A minibinder for a cyanobacterial phosphopantetheinyl transferase

A tryptophan on one of the target's loops lies at the edge of a site made of a beta strand and the helices beside it. The target is a 4'-phosphopantetheinyl transferase superfamily protein from Aphanocapsa feldmannii, possibly just one domain of it, and the binder has 85 residues.

Target: MRLTTSLGNVAGVPTGVILHRGQLTPALGKATWLSPQEQQASDAMDGTRRHEFRASRALMRQLLAVLLGCNAAEVPLEASPGERPRLRKTSWRISLSHSRGMALVGLARQPIGVDLEWAGRSVNLAVARRWFGAAEAQRLMAQPTAEAARAFLHSWAAREAAGKARGTGIRPFLQAWNHQPAHQTLITPSGDSLQVRCGEDQDWVWACCCLGKPPRRKPRATVAASL

Starting binder: MKKEDIEDLFEFFKNFKIYIITDDGDPVPITTELYAKAFEKFKKGGLSPEELIKKIRKFMKKKILEAFYRANGDDDDDDFKEEEE

Co-folded model of the target and the binder:
Amino acid sequence: MRLTTSLGNVAGVPTGVILHRGQLTPALGKATWLSPQEQQASDAMDGTRRHEFRASRALMRQLLAVLLGCNAAEVPLEASPGERPRLRKTSWRISLSHSRGMALVGLARQPIGVDLEWAGRSVNLAVARRWFGAAEAQRLMAQPTAEAARAFLHSWAAREAAGKARGTGIRPFLQAWNHQPAHQTLITPSGDSLQVRCGEDQDWVWACCCLGKPPRRKPRATVAASL
Amino acid sequence: MKKEDIEDLFEFFKNFKIYIITDDGDPVPITTELYAKAFEKFKKGGLSPEELIKKIRKFMKKKILEAFYRANGDDDDDDFKEEEE
């Protein structure tokens, strides 16, 4: 995975995010790694929806099982259909995005949101004109169509990731916040700023947003002073 | 643990791609080479497939957490004292 632009050092911006991007393979969809509740929920689904539900939960559970050192089915993950994944009894935070059989999972010690967009996705730039601030919409539209479509996907992914991290969804980030891809940020006219890392990997656009600083593993007074 | 679960776990870890995001660069990939190193390290020990997967998971956990905490500025050498058997 690669960033679209280099990030500068930003004081107080959280680092150390674990990312996984991978296909929701048939093996994941058939895995016996789900909780009883997830298995029951998946039995009520069909087709592609069932596969992506099962595979994404199996994926998250195996990633967490590695980190927690427990069996995948015992991971304290709550990820009901249509609901955001949440973890109990651990300081790990998780975010999932999946599309067209590809998944992006982010893990951190602070609130996190990720978004994954297929780069070949048809883009209606009228969405930018309607929902983004005028200056950002104009900057997008000033580019050739293919570049504008790609820039839109980055901007959309950044907002989706931010909305997930804050637990608000995308709507508060649409008009009031402006994407600054050169600085990997969302900003408001009043000077509020949020770091949102964006990049591309093959035919996929990805974004990741974390809030605040990660909790320390061990207290160290000298380390704290250097931040 | 069923035989098909073990095969699924090997396939999972073979394709397991983890990146660590740092404050000053592109995401750093840590898992493709890591799985190969773990597999090579433990395959010669006469381990059952279940034992091998367990060793691989433990090794990957150690290396992933080392990289994660280093990226968060948490420099703790105690993370390295756990021995592989």
């Amino acid at each position: 995975m690669r960033l679209t632009t280099s990030l500068g050092n930003v004081a107080g911006v959280p680092t150390g995010v674990i990312l996984h991007r991978g296909q929701l393979t048939p093996a994941l969809g058939k895995a016996t790694w789900l909780s009883p509740q997830e298995q029951q929920a998946s039995d009520a689904m069909d087709g592609t929806r069932r596969h992506e539900f099962r595979a994404s939960r199996a994926l998250m559970r195996q990633l967490l099982a590695v980190l927690l050192g427990c069996n995948a089915a015992e991971v304290p993950l709550e990820a009901s259909p249509g609901e955001r994944p949440r973890l109990r009894k651990t300081s790990w935070r998780i975010s999932l995005s999946h599309s067209r059989g590809m998944a992006l999972v982010g893990l951190a010690r602070q609130p996190i949101g990720v978004d994954l967009e297929w780069a070949g996705r048809s883009v209606n730039l009228a969405v930018a004109r309607r929902w983004f601030g005028a200056a950002e919409a104009q900057r997008l539209m000033a580019q050739p169509t293919a570049e504008a479509a790609r820039a839109f996907l980055h901007s959309w992914a950044a907002r989706e990731a931010a909305g997930k991290a804050r637990g608000t969804g995308i709507r508060p980030f649409l008009q009031a916040w402006n994407h600054q891809p050169a600085h990997q940020t969302l900003i408001t006219p009043s000077g509020d700023s949020l770091q949102v890392r964006c990049g591309e990997d093959q035919d996929w656009v990805w974004a990741c947003c974390c809030l605040g600083k990660p909790p320390r593993r061990k207290p160290r007074a000298t380390v704290a002073a250097s931040l | 643990m069923k035989k098909e679960d073990i095969e699924d776990l090997f396939e999972f870890f073979k394709n397991f791609k983890i990146y660590i995001i740092t404050d000053d660069g592109d995401p750093v990939p840590i898992t493709t080479e890591l799985y190969a190193k773990a597999f090579e390290k433990f395959k010669k020990g006469g381990l059952s497939p279940e034992e091998l997967i367990k060793k691989i998971r433990k090794f990957m956990k150690k290396k992933i957490l080392e990289a994660f905490y280093r990226a968060n500025g948490d420099d703790d050498d105690d993370d390295f004292k756990e021995e592989e058997e």

All structures and binding effects here are model predictions, and experiments might show otherwise.

That tryptophan is target W92, and the binder's third helix lies against it and nearby L67. The binder's first strand pairs with the target strand around L19, while its first helix lies near target W33. Each variant is made from the working design, the best so far.

The first swap is F12Q, in the binder's first helix, where phenylalanine rests against target L28, L59 and Q62. Modeling suggests that with this swap the binder gains affinity. The glutamine touches target L28 and W33 and hydrogen-bonds to Q62 and the backbone of A27. This spot probably suits an amide because it offers polar partners that a phenyl ring cannot satisfy. F12Q enters the working design.

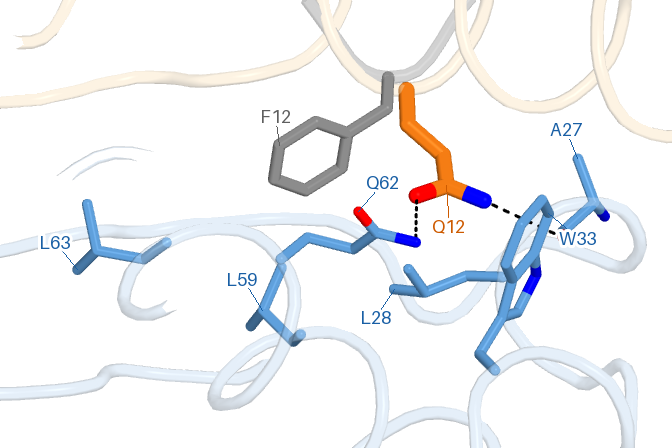
F12Q near target A27, L28, W33 and Q62, with the old side chain gray, the new one orange and target residues blue. Dashes in these pictures mark polar contacts in a single prediction; the discussion ignores those that don't recur across predictions.

Next come K17R, P27Y and M60A. Binder K17, in the first strand, makes backbone hydrogen bonds with target H20 and R21. P27, in the second strand, touches target M1 and W206, and M60, in the third helix, grazes target V66. Should these swaps be adopted, the target is predicted to be held far more weakly. No reliable binding arrangement emerges, so the contacts cannot say which swap matters. The working design stays.

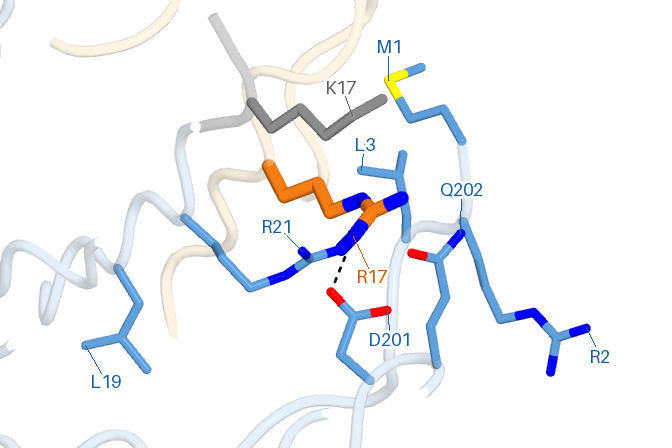
K17R, with target M1, L19, R21 and D201.

L65V shortens a third-helix leucine that nestles against target L67 and W92. Of the two, the working design is the better predicted binder by far, and is kept. Valine makes no lasting contact with the target, and the binder shifts. Valine is also hydrophobic, so the likely problem is its shorter reach, perhaps along with its poorer fit to a helix.

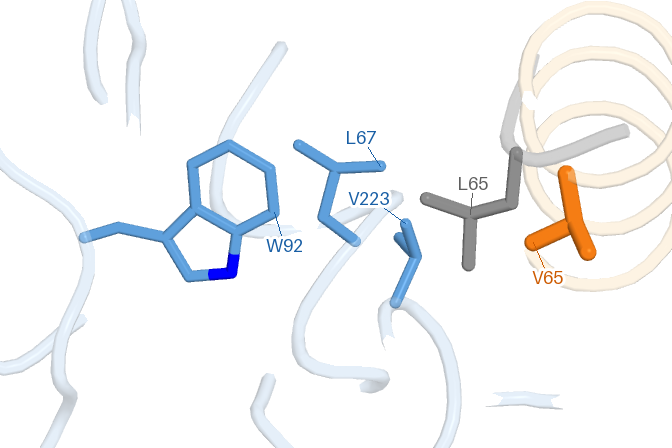
L65V, with target L67 and W92.

Another variant combines D8N, K17D and D77E. Binder D8, in the first helix, touches target A27 and forms a salt bridge with K30. K17 pairs with target R21, and D77, in the tail, has no regular partner. The model indicates a large loss of affinity, and the swaps are dropped. N8 only hydrogen-bonds to target K30, binder D5 loses its own bridge to that lysine, and E77 stays free. D17 gains a salt bridge with target R21. Weaker charge pairing at K30 may contribute, though no swap is isolated.

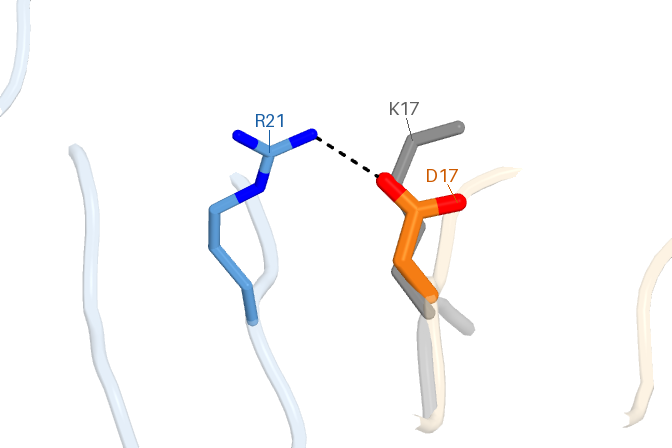
K17D, with target R21.

K17D is then tried with Y19I and D26N. Besides K17's bonds to target H20 and R21, this involves binder Y19, which touches target M1 and pairs with the L19 backbone, and binder D26, which forms a salt bridge with target R2. With these swaps, the expected hold is much weaker, so the working design stands. The binder shifts, I19 keeps the backbone pairing but meets target T5 and L7, and neutral N26 only brushes R2. The salt bridges to target K30 also go, so the cost may be spread across the interface.

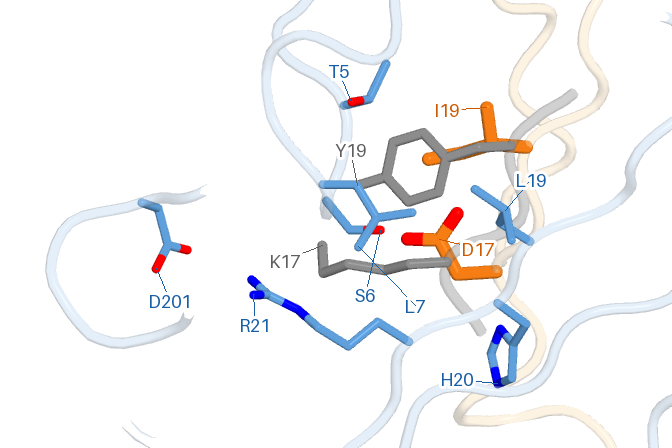
Y19I and K17D, with target T5, L7, L19, H20 and R21.

Y19Q, K61E and Y69H alter the strand and the third helix together. Binder Y19 touches target M1, K61 lies along target V66 and L67 and hydrogen-bonds to the L67 backbone, and Y69 hydrogen-bonds to target R109 and touches R217. Between this variant and the working design, the prediction strongly favors keeping the working design. The variant has no dependable placement. Glutamate cannot donate lysine's hydrogen bond to a backbone carbonyl, which is one possible cause among several.

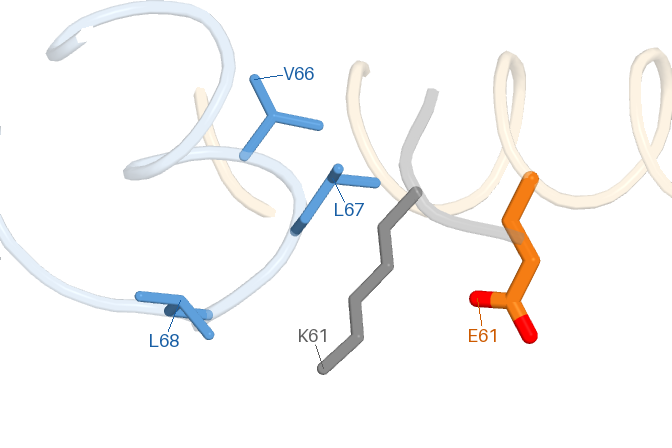
K61E laid onto the earlier design's pose, with target V66 and L67.

The next swaps are T22E, R57Q and D78Q. Binder T22 bonds through its backbone to target R197, R57 in the third helix lightly touches target Q62, V66, C70 and N71, and D78 in the tail grazes target R217. Modeling suggests that the binder retains about the same affinity. E22 skims target T15, Q57 skims V66, and Q78 is free. The old side chains probably contribute little, and the swaps are not carried forward.

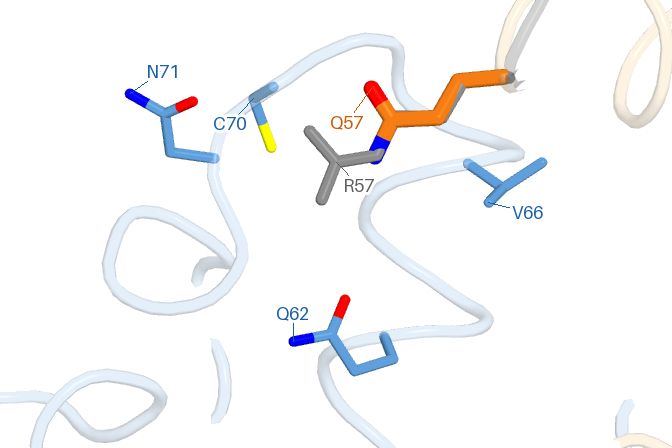
R57Q, with target Q62, V66, C70 and N71.

E85D changes the binder's final residue, which makes no consistent contact with the target. If it is adopted, the target should be held about equally tightly in the model. Aspartate keeps the charge and likewise finds no partner, which likely explains the tie. The working design keeps E85.

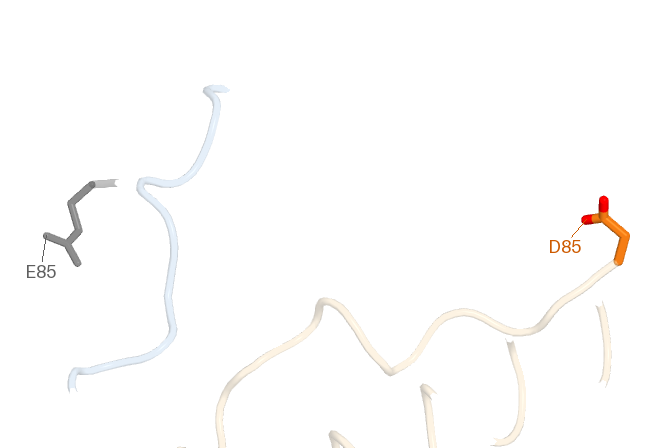
E85D, with the old binder laid onto the new pose and no target residue close enough to draw.

F80A removes a ring in the binder's tail that leans on target R217. Neither this variant nor the working design is the clearly better predicted binder. Alanine loses the contact, suggesting that it is worth little, perhaps because the tail is mobile. F80 stays.

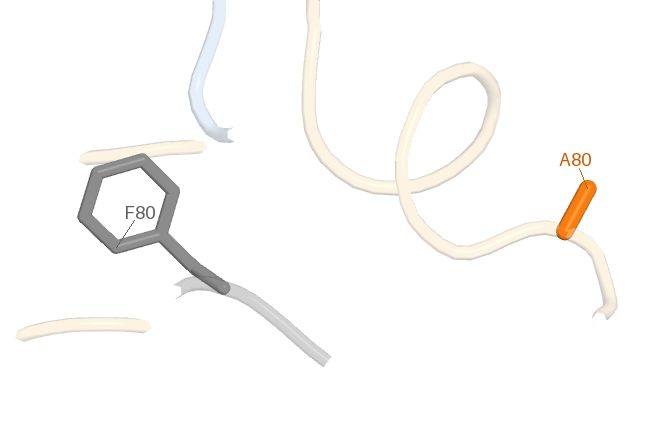
F80A, with the old binder laid onto the new pose and no target residue within drawing range.

F68G removes a ring from the binder's third helix, where it sits among target G16, I18, W92 and R109. The binder is computed to lose a great deal of affinity, and the swap is discarded. The model can no longer place it with confidence. The ring probably fills a hollow between the target's strand and tryptophan, and glycine may also loosen the helix.

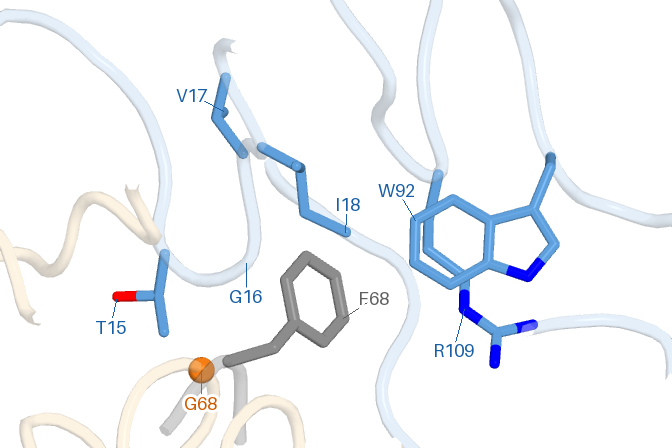
F68G, with target G16, I18, W92 and R109.

F68G is also tried with D8E and F80A, changing the ring beside target W92, the salt bridge to K30 and the tail's contact with R217. Should all three be adopted, the predicted hold is far weaker, and they are set aside. Again no reliable arrangement appears. F68G alone does as much and F80A alone changes little, so the missing ring at 68 is a sufficient explanation. D8E cannot be judged.

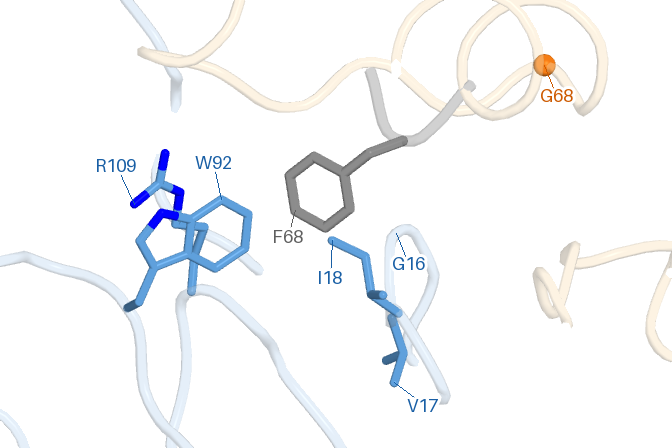
F68G laid onto the earlier design's pose, with target G16, I18, W92 and R109.

Y19T, D23P and D24R change the binder's first strand and the loop after it. Y19 touches target M1 and pairs with L19, D23 touches target T15, and D24 touches target G8. Of the two designs, the better predicted binder is the variant, which becomes the working design. The binder shifts, with T19 keeping the backbone pairing, P23 resting on target G16, and the backbone of R24 bonding to target Q195. Binder G25 and P27 now engage target R197, and binder I21 meets target W206. Proline may stiffen the turn, and shedding two acidic residues may help it settle, but the credit belongs to the set.

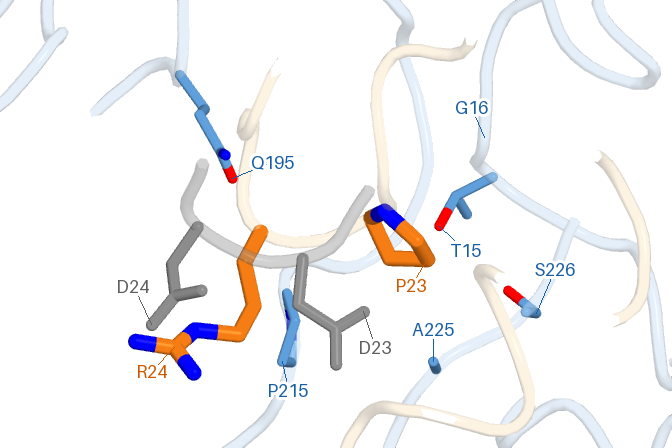
D23P and D24R, with the old binder laid onto the new pose, near target T15, G16 and Q195.

K54R changes a third-helix lysine with no regular target partner. Modeling suggests that affinity is roughly retained. The binder shifts somewhat, but arginine keeps the charge and finds no partner either, so it probably has little to add. K54 stays.

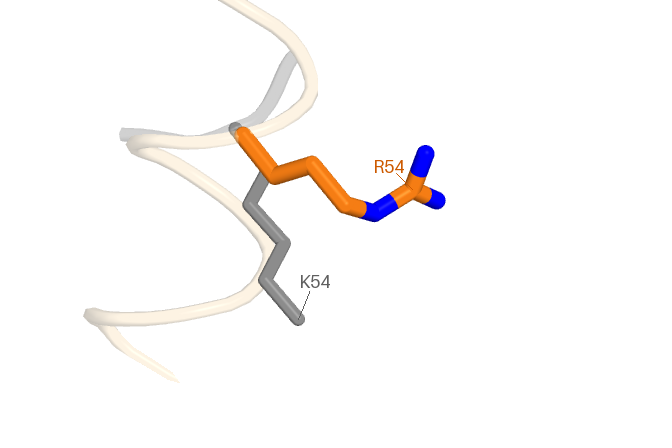
K54R, with no target residue near enough to draw.

K17D, I18T and I20V all fall in the binder's first strand. K17 pairs with target R21 while bringing a like charge close to it, binder I18 touches target H20, and binder I20 touches target I18. With these swaps the target is expected to be held more weakly, so they are left out. D17 forms a salt bridge with target R21 and T18 hydrogen-bonds to H20, but V20 only grazes the target strand. The binder shifts, and its first helix loses contacts with target A27 and K30. The new polar bonds may not repay the lost hydrophobic packing.

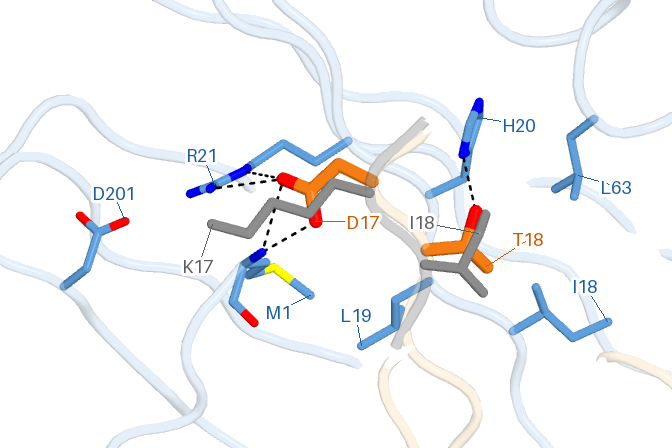
K17D and I18T, with target I18, L19, H20 and R21.

Next are I64A, D77W and D79Y. Binder I64, in the third helix, sits against target I18 and L67. In the tail, D77 touches target K218 and D79 has no steady partner. The working design is much the better predicted binder of the two, and remains. The variant binds in a different arrangement, with A64 hardly reaching target V66 and L67, W77 brushing R220, and Y79 lying on R217. Lost bulk at 64 is a plausible cause, although the new tail rings could also redirect the binder.

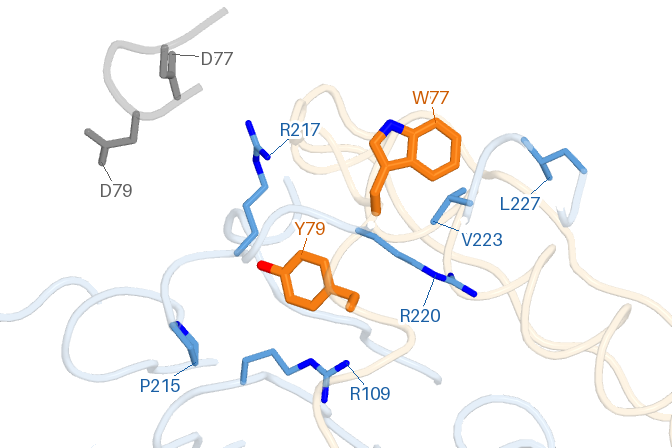
D79Y and D77W, with the old binder laid onto the new pose, near target R109, R217 and R220.

E50Q neutralizes a third-helix glutamate that makes no lasting contact with the target. The model gives the binder about the same affinity as before. Glutamine also stays clear of the target, so this charge seems unimportant, and E50 is kept.

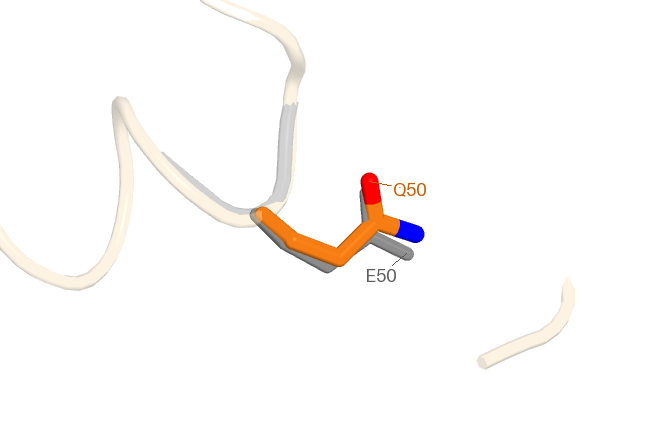
E50Q, with no target residue close enough to be shown.

The best design overall carries F12Q, Y19T, D23P and D24R. It is predicted to bind better than the starting binder, with a confidently modeled interface.

Final binder: MKKEDIEDLFEQFKNFKITIITPRGDPVPITTELYAKAFEKFKKGGLSPEELIKKIRKFMKKKILEAFYRANGDDDDDDFKEEEE

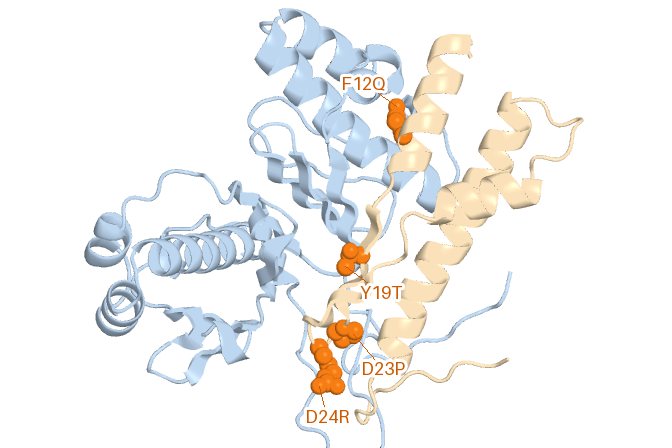
The final complex, with the target pale blue, the binder pale orange and side chains that differ from the start as orange spheres.

For this target, the predictions favor large hydrophobic side chains on the binder's third helix, covering target I18, L67 and W92. Single swaps support F68 and L65, and a combined variant points to I64. They also favor glutamine over phenylalanine at binder position 12, within reach of target A27 and Q62.

The favored designs pair binder residues 17 to 21 with the target strand, keep isoleucines at 18, 20 and 21, and carry T19, P23 and R24 as a set. They retain acidic D5 and D8 by target K30, along with K61 and Y69, though none of these is tested alone.

The predictions argue against shrinking the hydrophobic side chains or counting on a new salt bridge to target R21, since every variant with K17D fares worse, always alongside other swaps. The swaps tried at binder positions 22, 50, 54, 57, 78, 80 and 85 make little predicted difference.